Designing a minibinder against a polyketide cyclase from Propionibacteriaceae

Target sequence: MTTETTEQLATTRTITASAEDIFAVLADPGQHGAIDGTGWVGAQRSAGTLHAVGDVFEMDMYHVNAGGAYVMRNQVIALDRPRTIGWLPIGQGPDGQWAPGGWIWRYDLEPVEGGTQVTLTYDWSQVPQFLRDQIPFPPFPISHLENSLANLERLVTR

Starting binder sequence: SFNPFNGDLSEEMLKKMLRFFKRVLKSVKHHNPRLARAARKSIKKTKKLIHAVKHGKHVSEKEKKELKKQGVEVFYLHLFLLQFIPVLEN

Here is the predicted structure of the unmutated complex.
């Protein structure tokens, strides 16, 4: 199931696993590279699992078009175990302070008969207007989200 | 909302901005011509402002505002690129 509004893109998949098992994977940044629907090249870096809004995690990334190795940092902005987890990518400015781009990733888990209905949402509603005027949001097709949910299913169902 | 360039453009801040723009340029110069060009323009303008400050010249509010605007654009475009490089190449 696919939902698009002017400021968000979402897709839903029913996964034959408990919400708690699915959430445990999502709350473990070490497993996020395997979930990535685009096949991003990266190693995870995580000091532990995610427990609360405000938690920060980093993903070691590699791409030749970025000049090689780099780090993506994310701040948890929603967490309600086992039903919701979401995060906001952030970058470091010239004074060492971290600032968001404004786009977010969010997973919502609804227990249903025989499994869990998982919705993945990409929301750009808080991206500054001048940037939205220059970048075509969403920057990817719905298949990016669909692939992430399919990969999540593979991880949790073995 | 956060703006990583929303401070005074002291000589110290200008030097931090110069290092930041050079880091972006090194990251993208062979792979994203538009962002590389934007980073180079920001480097050139930042060097001019550092020179003006060192020689006791007053820097206009218009010049400060334009450099801050360029800096914000470079910052957000770079962050966007790093998030979506695999998507943008395919």
């Amino acid at each position: 199931m696919t939902t698009e509004t002017t400021e968000q893109l979402a897709t839903t998949r029913t996964i034959t696993a408990s919400a708690e098992d699915i959430f445990a994977v999502l709350a473990d940044p070490g497993q996020h590279g395997a979930i990535d629907g685009t096949g991003w090249v990266g190693a995870q870096r995580s000091a532990g699992t995610l427990h609360a809004v405000g938690d920060v995690f980093e993903m070691d990334m590699y791409h030749v078009n970025a000049g090689g190795a780099y780090v993506m940092r994310n701040q948890v902005i929603a967490l309600d175990r086992p039903r919701t987890i979401g995060w906001l990518p952030i970058g470091q400015g010239p004074d060492g302070q971290w600032a968001p781009g404004g786009w977010i990733w969010r997973y919502d888990l609804e227990p249903v008969e025989g499994g869990t209905q998982v919705t993945l949402t990409y929301d750009w509603s808080q991206v500054p207007q001048f940037l939205r005027d220059q970048i075509p949001f969403p920057p990817f097709p719905i298949s990016h989200l669909e692939n992430s949910l399919a990969n999540l299913e593979r991880l949790v169902t073995r | 909302s956060f703006n990583p360039f929303n401070g005074d453009l002291s000589e110290e801040m200008l030097k931090k901005m110069l290092r930041f723009f050079k880091r972006v340029l090194k990251s993208v110069k062979h792979h994203n011509p538009r962002l590389a060009r934007a980073a180079r323009k920001s480097i050139k303008k930042t060097k001019k402002l550092i020179h003006a400050v060192k020689h006791g010249k007053h820097v206009s509010e218009k010049e400060k505002k334009e450099l801050k605007k360029q800096g914000v654009e470079v910052f957000y475009l770079h962050l966007f690129l790093l998030q979506f490089i695999p998507v943008l190449e395919n």

Every structure and outcome here is a computed prediction, and none has been measured.

Problem: Does making L79→E and F80→P together enhance predicted binding of the starting design, our first reference?

Solution: No, it reduces it greatly, and the candidate has no reliable bound structure. In the binder's third helix, L79 rests against target I90, G91 and W103, and F80 against target W103, I135, F137 and P139. Glutamate brings charge to this greasy surface, while proline removes an aromatic ring and can disrupt a helix. Either could be responsible.

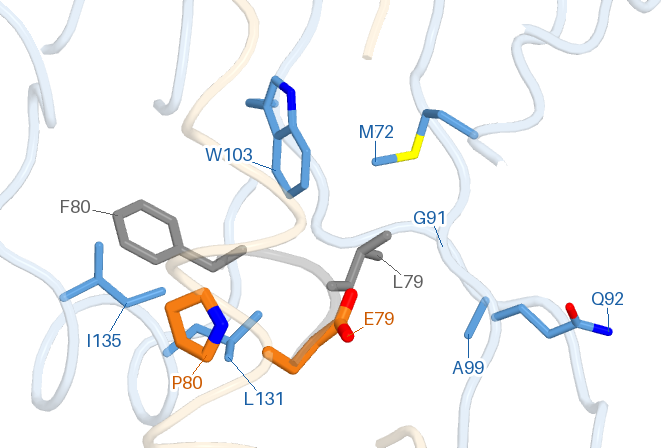
L79→E and F80→P near target M72, G91, W103 and I135, with old side chains gray, new ones orange and target residues blue. Each close-up shows one of several predicted models, with close polar atoms joined by dashes; the discussion ignores those that don't recur across predictions.

Problem: Which direction does predicted binding move with P86→H?

Solution: Upward. Proline, in the loop after the third helix, only grazes target T38. Histidine hydrogen-bonds to that residue's backbone and lies against target T38, W40 and H63, while binder P4 gains contact with target A99. A longer, polar ring probably suits this mix of aromatic and polar partners. This candidate becomes the reference.

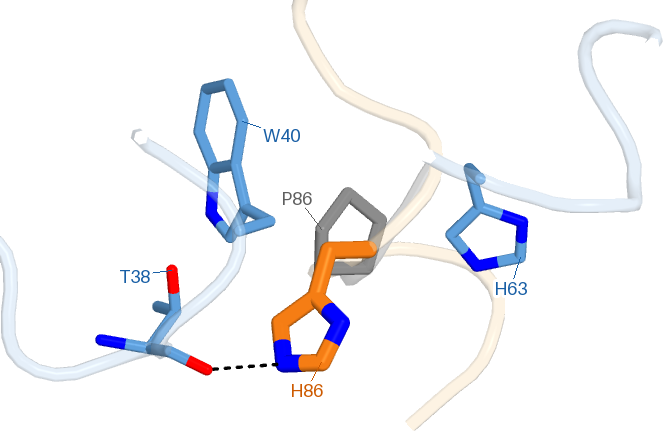
P86→H with target T38, W40 and H63.

Problem: What is the predicted binding consequence of F20→L with E89→F?

Solution: Decline. In the first helix, leucine keeps F20's contact with target P94 and adds G93. Near the binder's end, phenylalanine touches target H63 and N65 but cannot make E89's hydrogen bond to N65. Binder F75 and Y76 also shift their contacts. The lost bond or the smaller side chain at 20 may matter, but the effects cannot be separated. Neither change is kept.

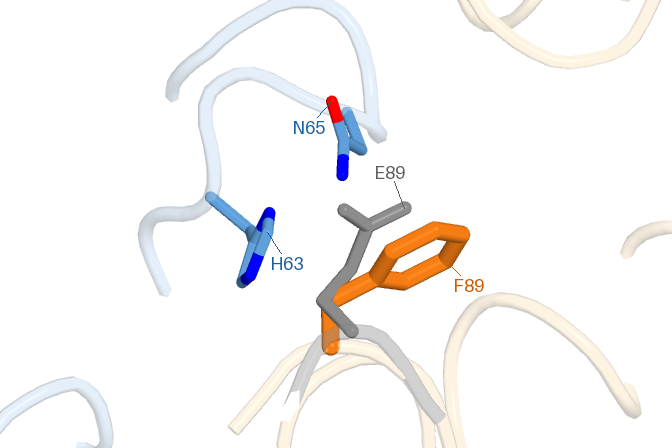
E89→F with target H63 and N65.

Problem: Is predicted binding to the target enhanced by H31→S?

Solution: No, it is essentially unaltered. H31, in the loop after the first helix, hydrogen-bonds to target N65 and the backbone of target V64. Serine bonds to the N65 backbone instead, and binder E89 loses its bond to N65. A small polar group seems sufficient here, and the E89 bond looks dispensable. The reference stands.

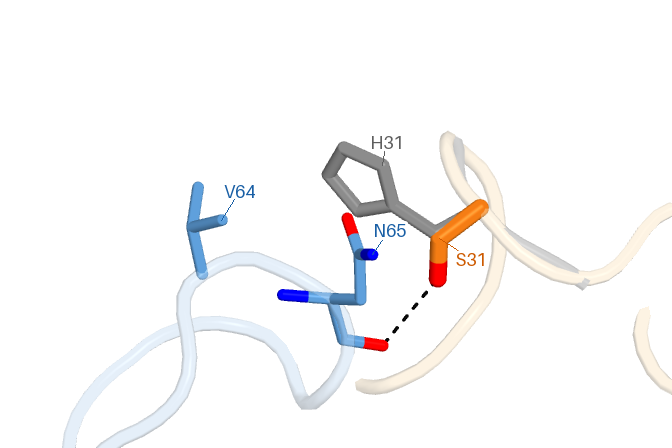
H31→S with target V64 and N65.

Problem: Could L88→R give the binder a tighter predicted hold on the target?

Solution: No, a looser one. Leucine in the final loop only brushes target P139, and arginine finds no lasting partner. Elsewhere, binder M13 loses target P94 and binder Y76 loses target P128, while binder F75 gains target Q92. The local contacts do not explain the decline, though the binder may sit slightly differently. L88 stays.

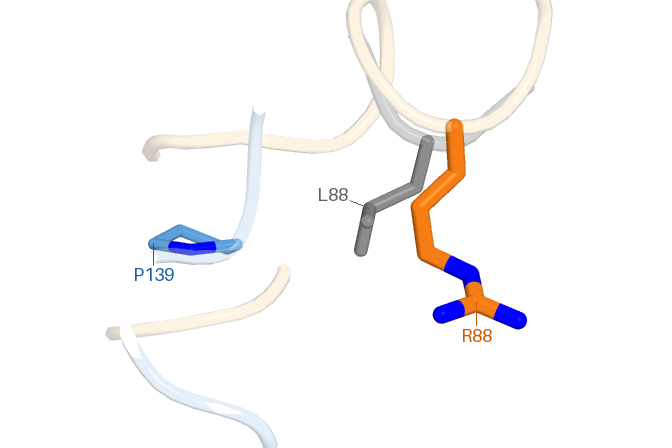
L88→R with target P139.

Problem: Would swapping the reference for the L79→Y candidate improve predicted binding?

Solution: No, it is a large setback, with no dependable bound structure. Leucine fits against target I90, G91 and W103, where tyrosine's longer, rigid ring and hydroxyl may find no room. Together with the earlier glutamate candidate, this suggests a site that prefers a moderately sized, nonpolar side chain. L79 stays.

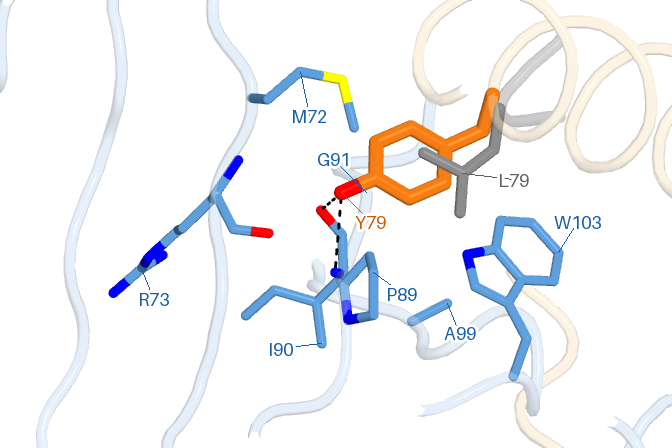
L79→Y with target M72, P89, I90, G91 and W103.

Problem: Does Y76→W enhance predicted binding?

Solution: No, it reduces it. Tyrosine in the third helix touches target G101 and P128. Tryptophan keeps both, adds target F130 and L131, and hydrogen-bonds to the G101 backbone. These extra contacts do not explain the result, although fitting the larger ring may carry a cost. Y76 is retained.

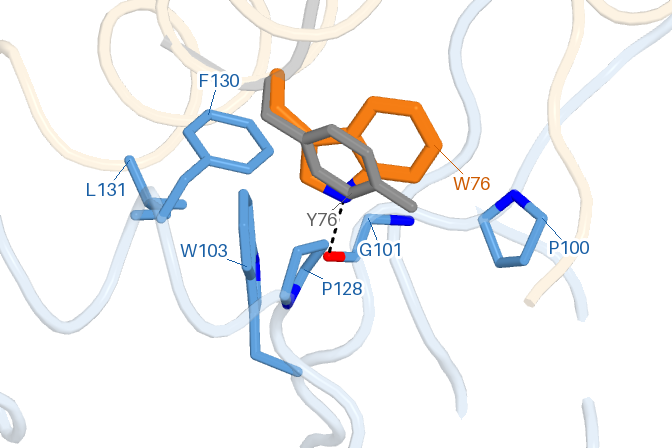
Y76→W with target G101, P128, F130 and L131.

Problem: Which direction does predicted binding move with S27→W?

Solution: Sharply downward. Serine in the first helix hydrogen-bonds to the backbone of target A66, and its own backbone bonds to that of target G67. Tryptophan leans on A66 and loses both bonds. Its bulk probably prevents the close approach that a backbone pairing needs. S27 stays.

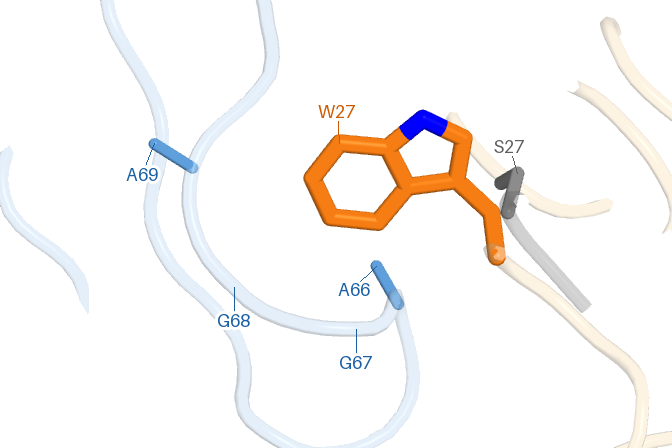
S27→W with target A66, G67, G68 and A69.

Problem: What is the predicted binding consequence of I85→P?

Solution: Improvement. Isoleucine in the final loop touches target H63, N65 and A66. Proline sits against target W40 and H63, and its backbone hydrogen-bonds to target N65. Binder Q83 trades target M72 for W105, and binder H86 bonds to the backbone of target P139, although binder P4 loses a contact and H31 a bond. Proline restricts the backbone and may hold this loop in a favorable shape. This candidate becomes the reference.

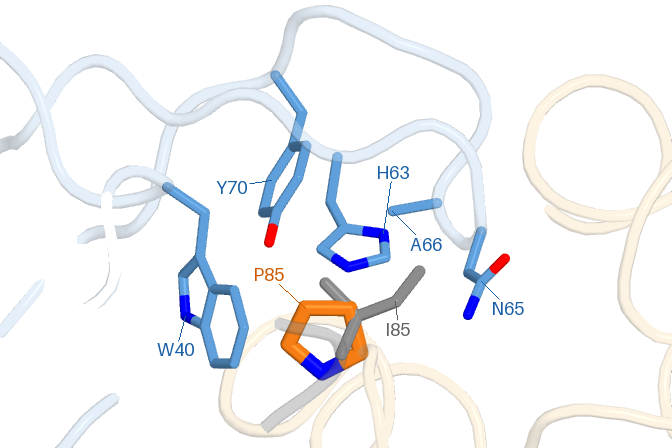
I85→P with target W40, H63, N65, A66 and Y70.

Problem: Is predicted binding enhanced by H31→S in this new reference?

Solution: No, it is again essentially unaltered. Histidine touches target V64 and N65 and bonds to the V64 backbone, whereas serine touches only N65 and bonds to its backbone. One backbone bond apparently substitutes for the other. H31 stays.

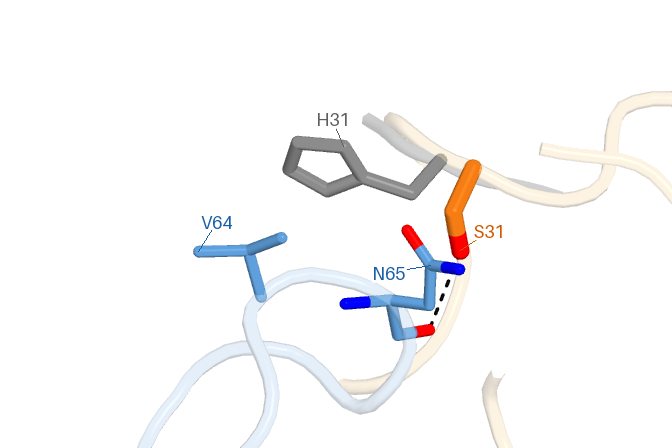
H31→S with target V64 and N65.

Problem: Could V72→N give the binder a tighter predicted hold?

Solution: No, the hold stays similar. Valine in the third helix rests on target F130, which the more polar asparagine scarcely reaches. That hydrophobic contact therefore seems to contribute little. The reference is unchanged.

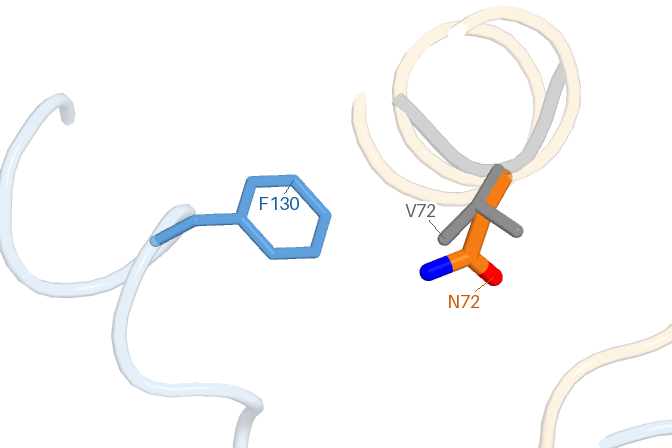
V72→N with target F130.

Problem: Would swapping the reference for the F75→W candidate improve predicted binding?

Solution: No, it is a lateral move. Phenylalanine in the third helix covers target G91, G93 and A99. Tryptophan keeps G91 and A99 and hydrogen-bonds to the backbone of target Q92. Meanwhile, binder Q83 regains target M72 but loses its bond to target W103 and its contact with W105. Gains and losses may cancel on a surface that accepts either ring. F75 stays.

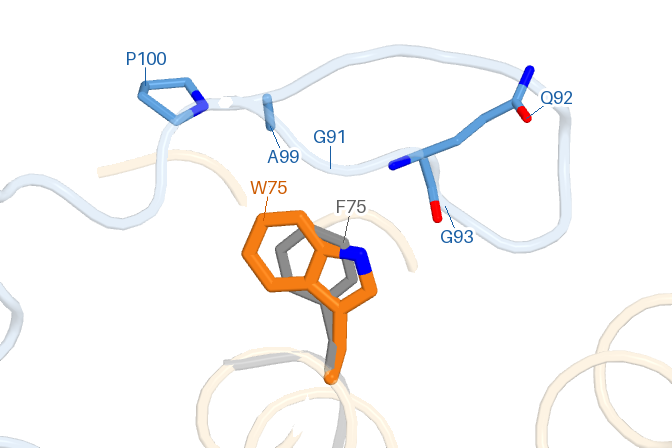
F75→W with target G91, Q92, G93 and A99.

Problem: Does making F2→Y and M17→F together enhance predicted binding?

Solution: Yes, it enhances it. At the binder's start, F2 touches target A99; tyrosine adds target G93 and P94 and a hydrogen bond to target D95. In the first helix, phenylalanine keeps M17's contact with target P94 and gains a bond between their backbones. Binder F5 trades P94 for a backbone bond to D95, and binder H86 loses its bond to target P139. Aromatic rings suit proline and a hydroxyl suits aspartate, so this target loop may be better enclosed, though neither change can be credited alone. Both enter the reference.

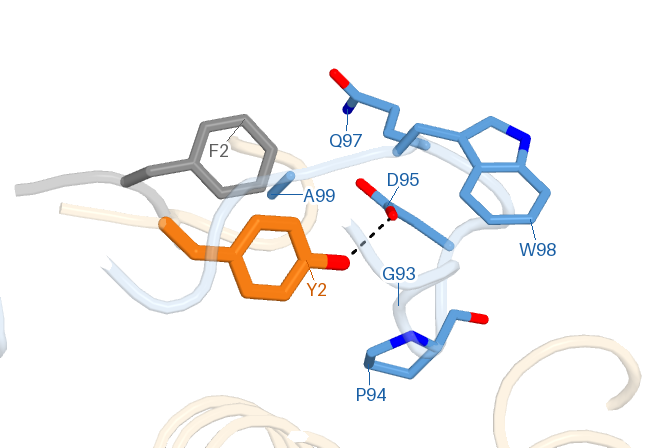
F2→Y with target G93, P94, D95 and A99.

Problem: Which direction does predicted binding move with S10→T and F84→H?

Solution: Nowhere; it stays about flat. Neither serine nor threonine at loop position 10 holds a target contact. F84, just past the third helix, nestles among target W103, W105, Y122, P139 and F140. Histidine loses W105 but hydrogen-bonds to Y122. Binder Q83 also gains target P89, and binder H86 bonds again to the target P139 backbone. Polar gains may offset reduced hydrophobic contact. Neither change is kept.

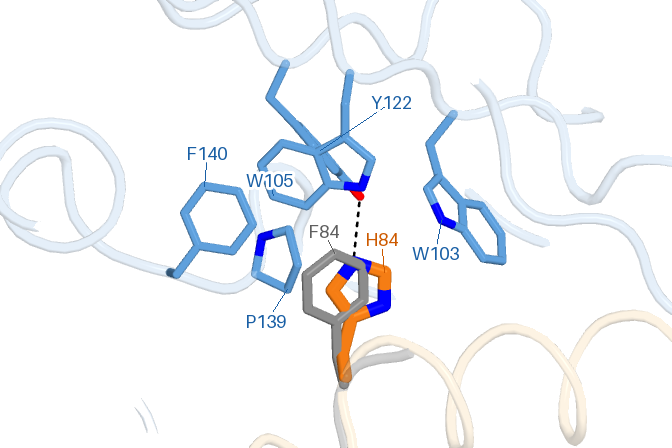
F84→H with target W103, W105, Y122, P139 and F140.

Problem: What is the predicted binding consequence of L77→I with F84→H?

Solution: None. Leucine in the third helix lies against target L131, while isoleucine only skims target L131 and Q134. Histidine again bonds to target Y122, this time keeping W105 and losing W103, and binder Q83 and H86 make the same gains as before. This pocket appears to tolerate either ring. The reference stands.

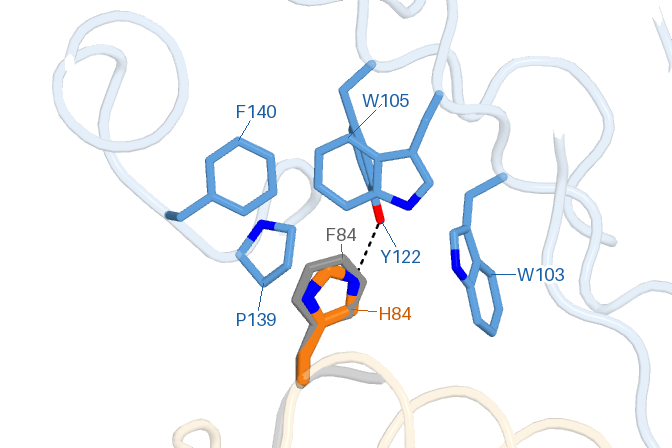
F84→H with target W103, W105, Y122, P139 and F140.

Problem: Is predicted binding enhanced by L77→I alone?

Solution: No, it is essentially unaltered. Isoleucine, which branches closer to the backbone, again replaces leucine's contact with target L131 with a light touch on L131 and Q134. That contact seems minor, so F84→H probably hid no substantial gain in the previous pair. L77 stays.

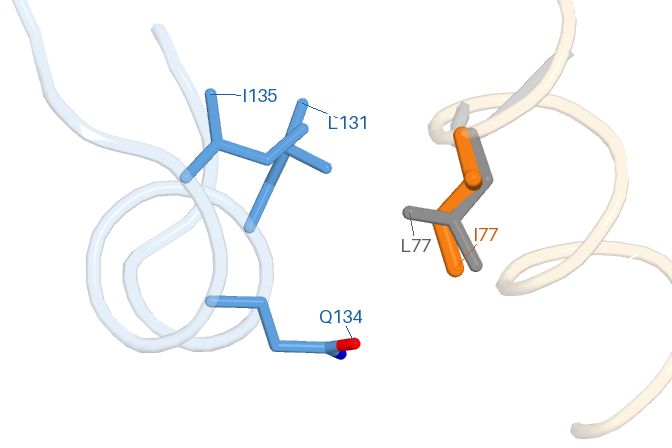
L77→I with target L131, Q134 and I135.

The best design carries F2→Y, M17→F, I85→P and P86→H. It is predicted to bind far better than the start, with a confidently modelled interface.

Final binder sequence: SYNPFNGDLSEEMLKKFLRFFKRVLKSVKHHNPRLARAARKSIKKTKKLIHAVKHGKHVSEKEKKELKKQGVEVFYLHLFLLQFPHVLEN

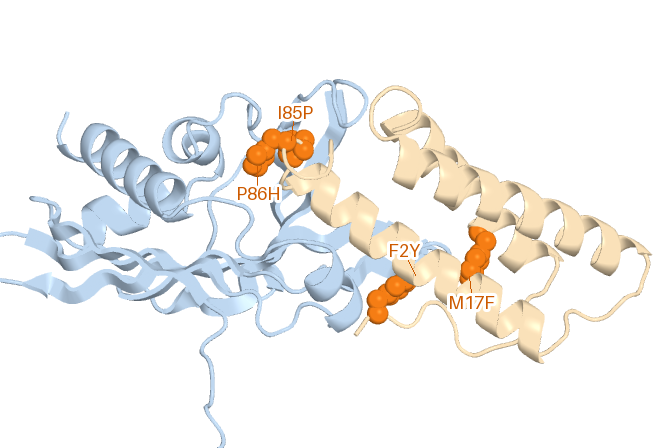
The whole final complex, with the target pale blue, the binder pale orange and side chains that differ from the start as orange spheres.

What does this target want from a binder? The predictions favor a nonpolar core on the third helix, with leucine at 79 against target I90, G91 and W103, beside F80, which was never changed alone. They favor tyrosine over tryptophan at 76, while 75 accepts phenylalanine or tryptophan and 84 phenylalanine or histidine.

Around that core, they favor a small serine at 27 against the backbone of target A66 and G67, proline at 85 and histidine at 86 near target W40, and the pairing of Y2 and F17 around target P94 and D95. Binder positions 31, 72 and 77 tolerate the substitutions tried. The predictions argue against bulk at 27 or 79, arginine at 88, and the combinations of E79 with P80 and L20 with F89.